Side-chain substitutions in a nanobody against a RimI-like acetylase

The target is a bacterial ribosomal protein S18 acetylase RimI-like enzyme: MHDHVTTGFALRPARLDDIDGIFHVRTSVRENALSLDALAALGITPASIAQMVQDAPCAWVACDGPTVVGFSMVDLDEGALFAAFVLPSHEGRGIGKALVAPAEHALFARHPVAWLETARGSRAEGFYRRLGWGQASDIGGGDIRLEKQRP

The starting binder is a 125-residue nanobody: EVQLVESGGGLVEAGGSLRLSCVASGLTSSLKFMAWFRQVPGQEREFVSHITVEGGATYYADSVKGRFTISRDNAKNAMYLQMNELKPDDTAVYYCAANDKYILRIRSESRYNFWGQGTQVTVSS

Folding the sequences together gives this model.
Amino acid sequence: MHDHVTTGFALRPARLDDIDGIFHVRTSVRENALSLDALAALGITPASIAQMVQDAPCAWVACDGPTVVGFSMVDLDEGALFAAFVLPSHEGRGIGKALVAPAEHALFARHPVAWLETARGSRAEGFYRRLGWGQASDIGGGDIRLEKQRP
Amino acid sequence: EVQLVESGGGLVEAGGSLRLSCVASGLTSSLKFMAWFRQVPGQEREFVSHITVEGGATYYADSVKGRFTISRDNAKNAMYLQMNELKPDDTAVYYCAANDKYILRIRSESRYNFWGQGTQVTVSS
């Protein structure tokens, strides 16, 4: 039995105790940052995210000890990767890739094609393309849709 | 079951104003979000604006921000869209939409499960 990595991160499904940490990550990123008020105007609130987490296995967290340092989330009905964010302090450690893996698995359990939306030319676009997302189409406003086929 | 009925469409000259109404009936106590979409024949429906039932938080497509105002009257189960500074490009059928669950993608028509029949807005140049 090999030793557990003591300086790594733990990856697991999100629980209701993680909601505050998820919002902390979401409001602390440098790219595509949104305030709590901006999120609320989009219908993204602790109550709405808590309800979604209760209703389906749609979100994952990366934890450094007790601290949520990243999360991912999917829209299972639509077949979309909705979010993948990592705290700036924890970037460059493969956490984003680790968060997207279970999200893709969940999406492909229900859909032969998954999709996401991101800004054209962004770091996020480059990240997703390296993970095999492609078949870009223009959706206006400087945004693109990327797709991935079930492996 | 929720039924939505739009009204207030019509013909208006460019630069004019129009106010759309949407009245909800049926099992309305569970509604979380209401929205306006619009559609030009042969094109996909386009998101216009959204309002939360609780709290009244609003969101607007960039193309209408500053010109359109969404509001709601809880007592009447009605939603309104005040459209000012209308342009020919605003010509479309306007649809009222609603949802009884929290949703992540308020701009996606597939996330709304109750729809009205639509009301025509025509803006002449």

The site spans helical residues of the target (Leu42, Ser48, Gln51, Met52), hydrophobic strand residues (Met73, Phe82, Trp115) and several acids (Asp75, Asp77, Glu78, Glu117). The binder's CDR3 makes most of the contacts. Numbering is sequential along each chain and follows no antibody scheme. All structures are predicted, and every binding outcome is computed from their interfaces rather than measured. Each mutant is built on and compared with the best design so far, called the reference.

1. Tyr59Trp/Arg111Met alters a CDR2 tyrosine resting on target Leu42 and a CDR3 arginine that forms salt bridges with target Asp75 and Asp77. The change is predicted to hurt binding. No reliable bound structure emerges, but methionine cannot pair with acids, which may explain the loss.

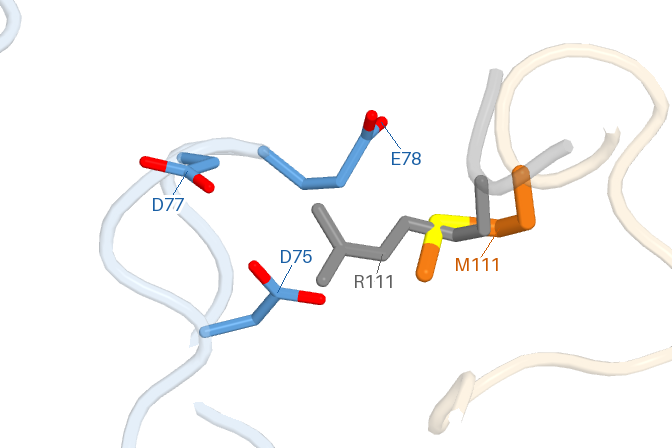
Arg111Met is shown beside target Asp75, Asp77 and Glu78, with the old side chain gray, the new one orange and target residues blue. In every panel, a dashed line is a polar contact in that particular model; the description keeps to bonds found in a majority of the models.

2. Tyr59His/Ile103Thr replaces the ring on target Leu42 and a CDR3 isoleucine that grazes target Gly43 and Met52. The binder is expected to hold the target less firmly. Its placement is uncertain; both new residues are smaller and more polar, and may bury less hydrophobic surface.

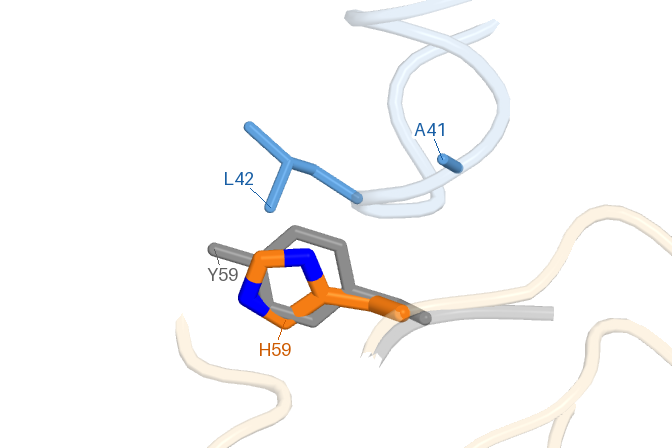
Tyr59His is shown with target Ala41 and Leu42.

3. Leu104Trp/Ile106Thr changes two CDR3 residues, a leucine lying among target Met52, Met73 and Phe82 and an isoleucine against target Leu42. This binder is a far weaker predicted hit than the reference. It has no dependable docked position. Tryptophan may be too bulky, threonine too polar, or both.

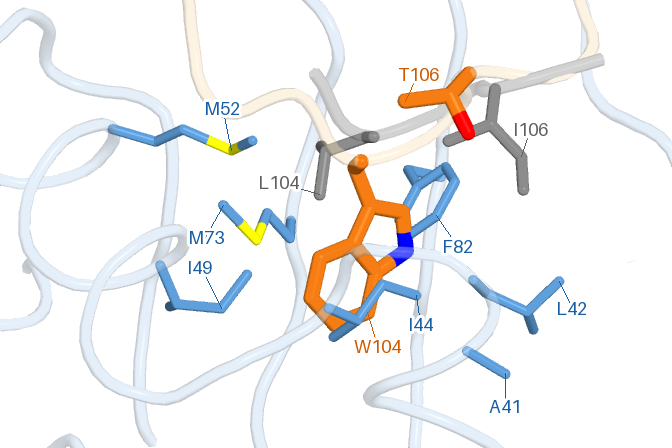
Leu104Trp/Ile106Thr is laid onto the earlier design's pose, near target Leu42, Met52, Met73 and Phe82.

4. Tyr59Trp/Arg111His returns to the tyrosine on target Leu42 and the arginine paired with target Asp75 and Asp77. The modelled interaction is essentially unaffected, and the reference stands. Tryptophan still covers Leu42, while histidine hydrogen-bonds to target Asp75 and Glu78. Only position 111 distinguishes this from mutant 1, so histidine outperforms methionine here, probably through those hydrogen bonds.

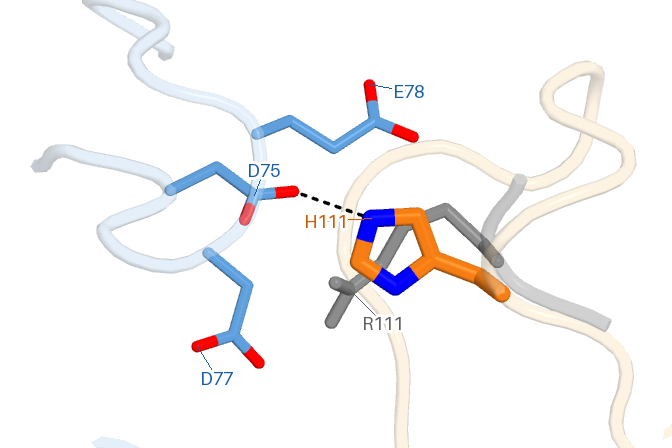
Arg111His is shown with target Asp75, Asp77 and Glu78.

5. Thr52Val/Arg105Phe replaces a CDR2 threonine with no stable contact and a CDR3 arginine that lies on target Phe82 and Trp115 and pairs with Glu117. Predicted affinity increases, and this mutant becomes the reference. Phenylalanine gives up the salt bridge but keeps both aromatic partners and adds target Asp75, Glu78 and Ala80. Binder Val52 brushes target Ala40 and Gly43, and binder Ala57 now meets that alanine. A ring plausibly suits the aromatic patch better, although neither substitution is tested alone.

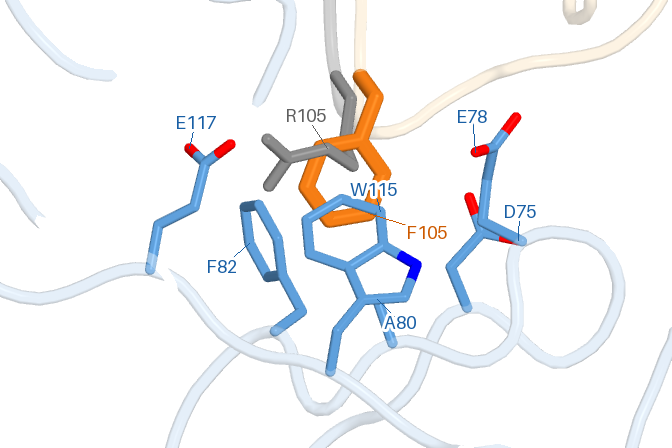
Arg105Phe is shown with target Asp75, Glu78, Ala80, Phe82, Trp115 and Glu117.

6. Ile106Phe/Arg111Tyr alters the isoleucine on target Leu42 and the arginine, which now pairs with target Asp75, Asp77 and Glu78. The change is predicted to hurt binding severely. The complex cannot be modelled with confidence; either ring might crowd the interface, and tyrosine lacks the positive charge.

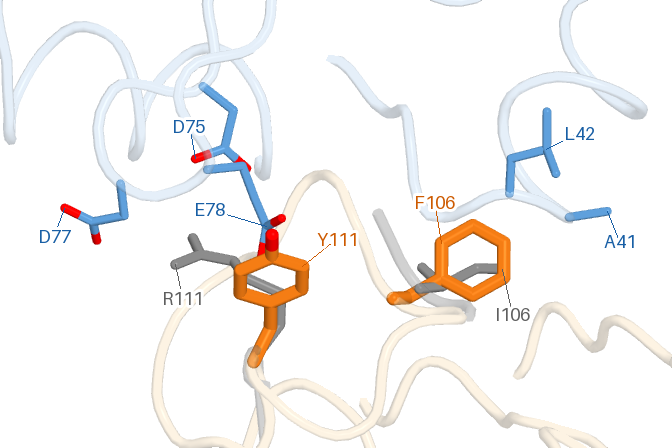
Ile106Phe/Arg111Tyr is laid onto the earlier design's pose, near target Leu42, Asp75, Asp77 and Glu78.

7. Tyr102Phe/Ser110Phe changes a CDR3 tyrosine against target Ser48 and Gln51 and a serine hydrogen-bonded to target Glu78. The binder is expected to hold the target far less firmly. No trustworthy contacts are available. Both hydroxyls disappear, and a large nonpolar ring beside the target's glutamate may be especially costly.

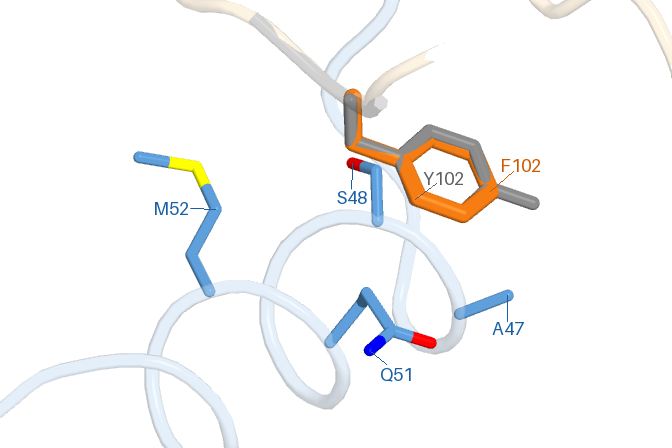
Tyr102Phe is shown with target Ala47, Ser48, Gln51 and Met52.

8. Asn99Val/Arg111Gly replaces a CDR3 asparagine with no lasting target contact and the arginine bridging target Asp75, Asp77 and Glu78. This binder is a far stronger predicted hit and becomes the reference. Val99 makes no steady contact either, Gly111 only skims target Glu78, and binder Ala57 leaves target Ala40. Binder Lys101, however, gains a salt bridge to target Asp77. Glycine may let the loop settle so that lysine takes over the charge pairing, or valine may support the loop from within; their shares cannot be separated.

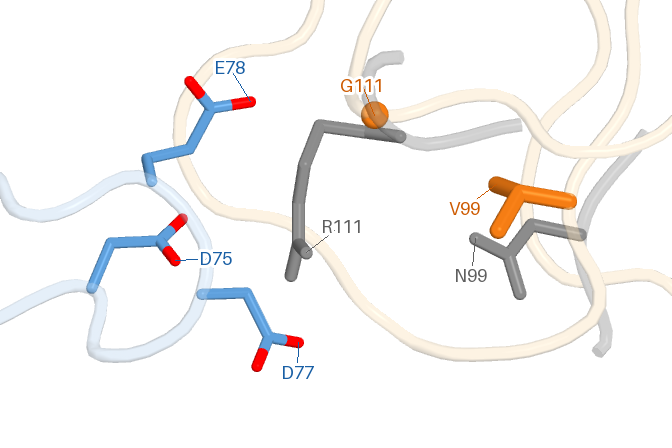
Asn99Val/Arg111Gly is shown with target Asp75, Asp77 and Glu78.

9. Phe33Tyr/Arg107Lys alters a CDR1 ring lying on target Gly43 and a CDR3 arginine in marginal contact with target Glu117. The modelled interaction is about the same, so neither substitution is kept. Tyrosine retains the packing and hydrogen-bonds to the backbone of target Gly43, while lysine finds no steady partner. The new bond may merely replace one to water.

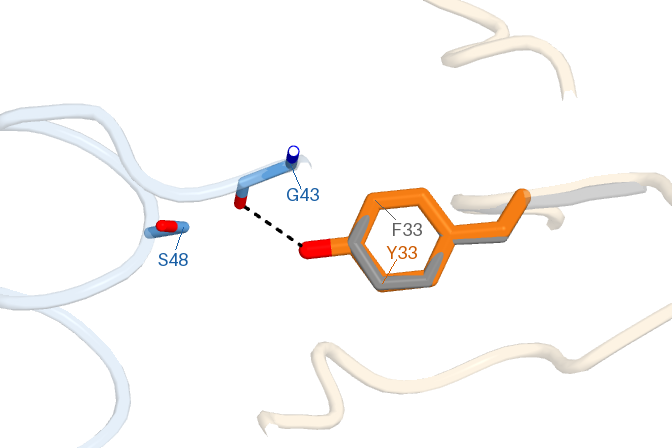
Phe33Tyr is shown with target Gly43 and Ser48.

10. Phe33Tyr/Ile106Val changes the ring on target Gly43 and the isoleucine on target Leu42. Predicted affinity decreases. Tyrosine makes the same backbone hydrogen bond, but valine scarcely reaches the leucine. Since tyrosine is tolerated in mutant 9, the shorter side chain at 106 is the likelier cause.

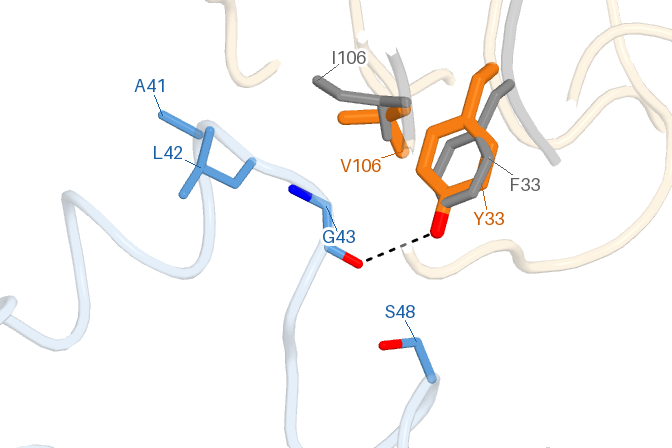
Phe33Tyr/Ile106Val is shown with target Ala41, Leu42, Gly43 and Ser48.

11. Leu104Phe/Phe105Trp enlarges the leucine touching target Met52, Met73, Asp75 and Phe82 and the phenylalanine touching target Asp75, Ala80, Phe82 and Trp115. The change is predicted to hurt binding. Those contacts persist, Phe104 adds target Val74, and Trp105 adds target Glu78. Binder Ala57 and Tyr59 also reach target Ala40 and Ala41, respectively. The contacts do not explain the loss, though the larger rings may introduce strain.

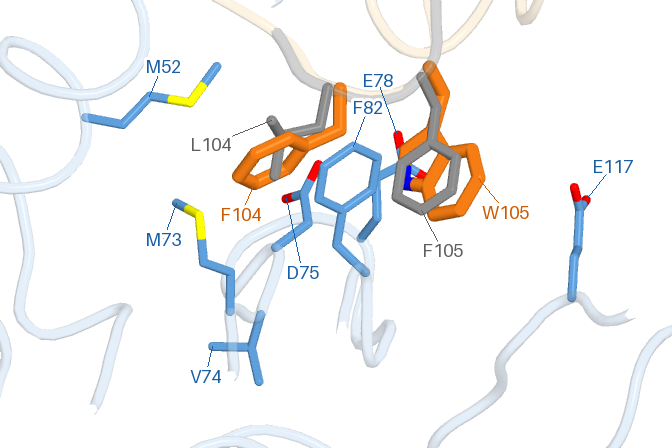
Leu104Phe/Phe105Trp is shown with target Met52, Met73, Val74, Asp75, Glu78 and Phe82.

12. Phe33Trp/Gly111Asp replaces the ring on target Gly43 and the glycine that skims target Glu78. The binder is expected to hold the target far less firmly. No convincing complex results. Aspartate is probably repelled by the target's acidic cluster, and tryptophan may also fit poorly.

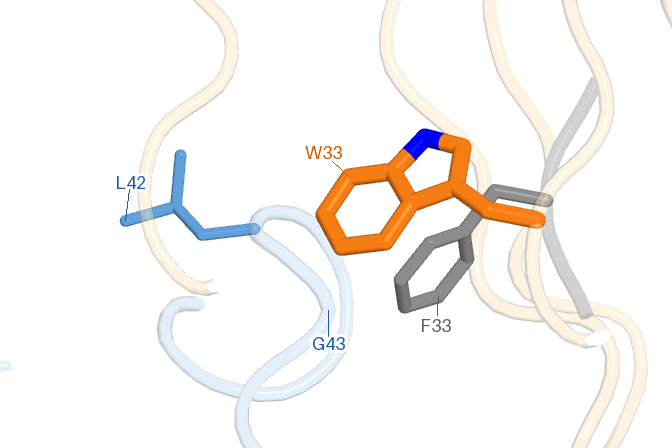
Phe33Trp is shown with target Leu42 and Gly43.

13. Tyr59Gln/Ser108Pro alters the tyrosine on target Leu42 and a CDR3 serine lightly touching target Glu78. This binder is a far weaker predicted hit than the reference. It docks differently: Gln59 meets target Thr45 and Pro46 and hydrogen-bonds to the Ala47 backbone, while Pro108 grazes target Asn32 and Leu42. Losing the ring or constraining the loop with proline could undermine the original arrangement.

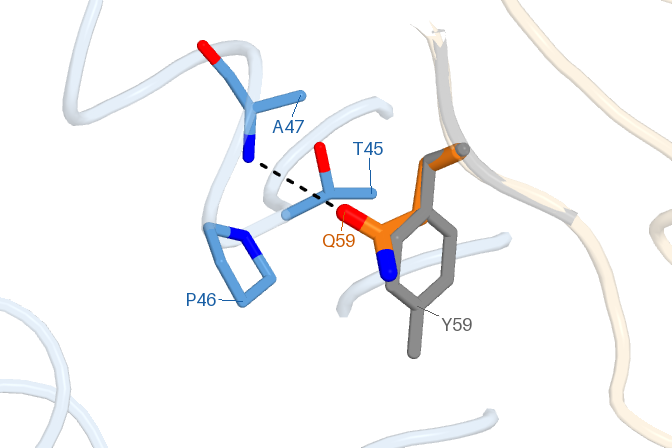
Tyr59Gln is shown with target Thr45, Pro46 and Ala47, with the old binder laid onto the new pose.

14. Tyr102Asp/Leu104Phe changes the tyrosine spanning target Ser48, Gln51 and Met52 and the leucine among target Met52, Met73, Asp75 and Phe82. The modelled interaction suffers. Aspartate retains only target Ser48, and binder Lys101 loses its salt bridge to target Asp77. Phe104 again adds target Val74, and binder Ala57 meets target Ala41. The lost packing and charge pair probably matter, but Phe104, shared with mutant 11, may contribute.

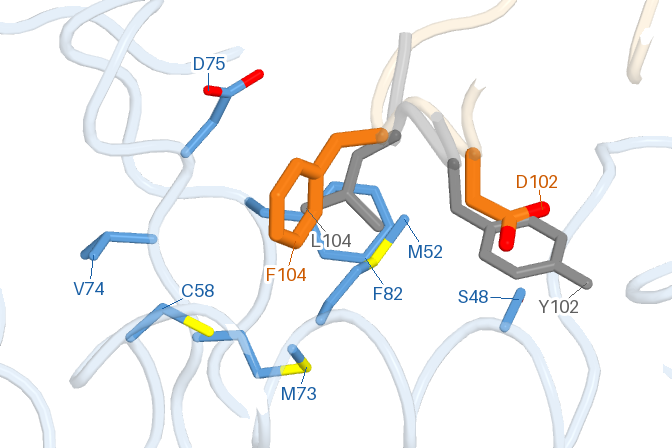
Tyr102Asp/Leu104Phe is shown with target Ser48, Met52, Met73, Val74, Asp75 and Phe82.

15. Ile103Pro/Asn113Asp replaces two CDR3 residues, one just reaching target Met52 and the other with no consistent contact. Predicted affinity falls sharply. The binding geometry is unresolved, and such sparse original contacts cannot explain the drop. Proline may distort the loop between binder Tyr102 and Leu104, or the added negative charge may disfavor this acidic site.

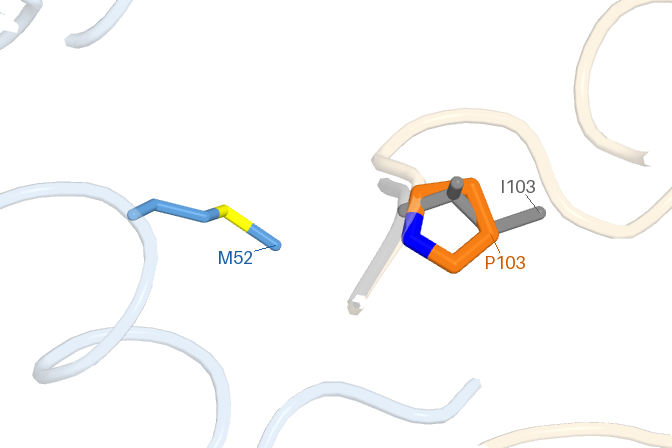
Ile103Pro is shown with target Met52.

16. Ser29Asp/Ser108Val alters a CDR1 serine with no steady target contact and the CDR3 serine that grazes target Glu78. The change is predicted to help binding, and this mutant becomes the reference. Asp29 likewise has no steady partner, while Val108 lightly touches target Glu78 and Trp115. Valine may extend the hydrophobic surface a little, but these faint contacts do not establish which substitution is responsible.

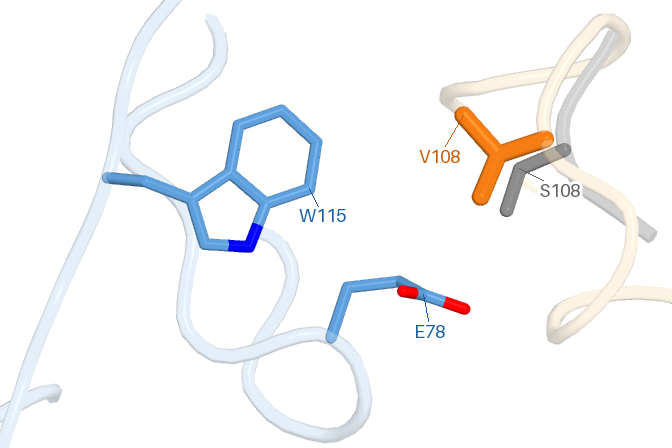
Ser108Val is shown with target Glu78 and Trp115.

The best design, predicted to bind far better than the start, is mutant 16, carrying Ser29Asp/Thr52Val/Asn99Val/Arg105Phe/Ser108Val/Arg111Gly: EVQLVESGGGLVEAGGSLRLSCVASGLTDSLKFMAWFRQVPGQEREFVSHIVVEGGATYYADSVKGRFTISRDNAKNAMYLQMNELKPDDTAVYYCAAVDKYILFIRVESGYNFWGQGTQVTVSS

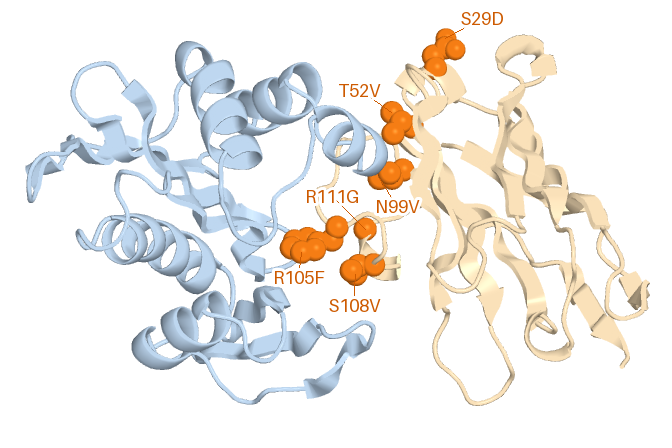
The whole final complex is shown with the target pale blue, the binder pale orange and side chains that differ from the start as orange spheres.

The predictions favor a binder whose CDR3 presents hydrophobic side chains of closely matched size. In the confidently modelled final interface, Leu104 sits against target Met52, Met73 and Phe82, and Phe105 against target Ala80, Phe82 and Trp115. Tyr102 covers the target helix at Ser48, Gln51 and Met52. Ile106 and an aromatic residue at 59 cover target Leu42, while phenylalanine or tyrosine at 33 rests on target Gly43.

At the acidic loop, the favored arrangement pairs Lys101 with target Asp77 and uses Ser110 and the Gly111 backbone to hydrogen-bond to target Glu78. The starting arginine salt bridges at 105 and 111 are dispensable in these models. Because substitutions come in pairs, the cautions are inferences: the predictions disfavor larger rings at 104 and 105, smaller or aromatic residues at 106, smaller polar residues at 59, a bulky group at 110, acids at 102 or 111, and proline at 103 or 108.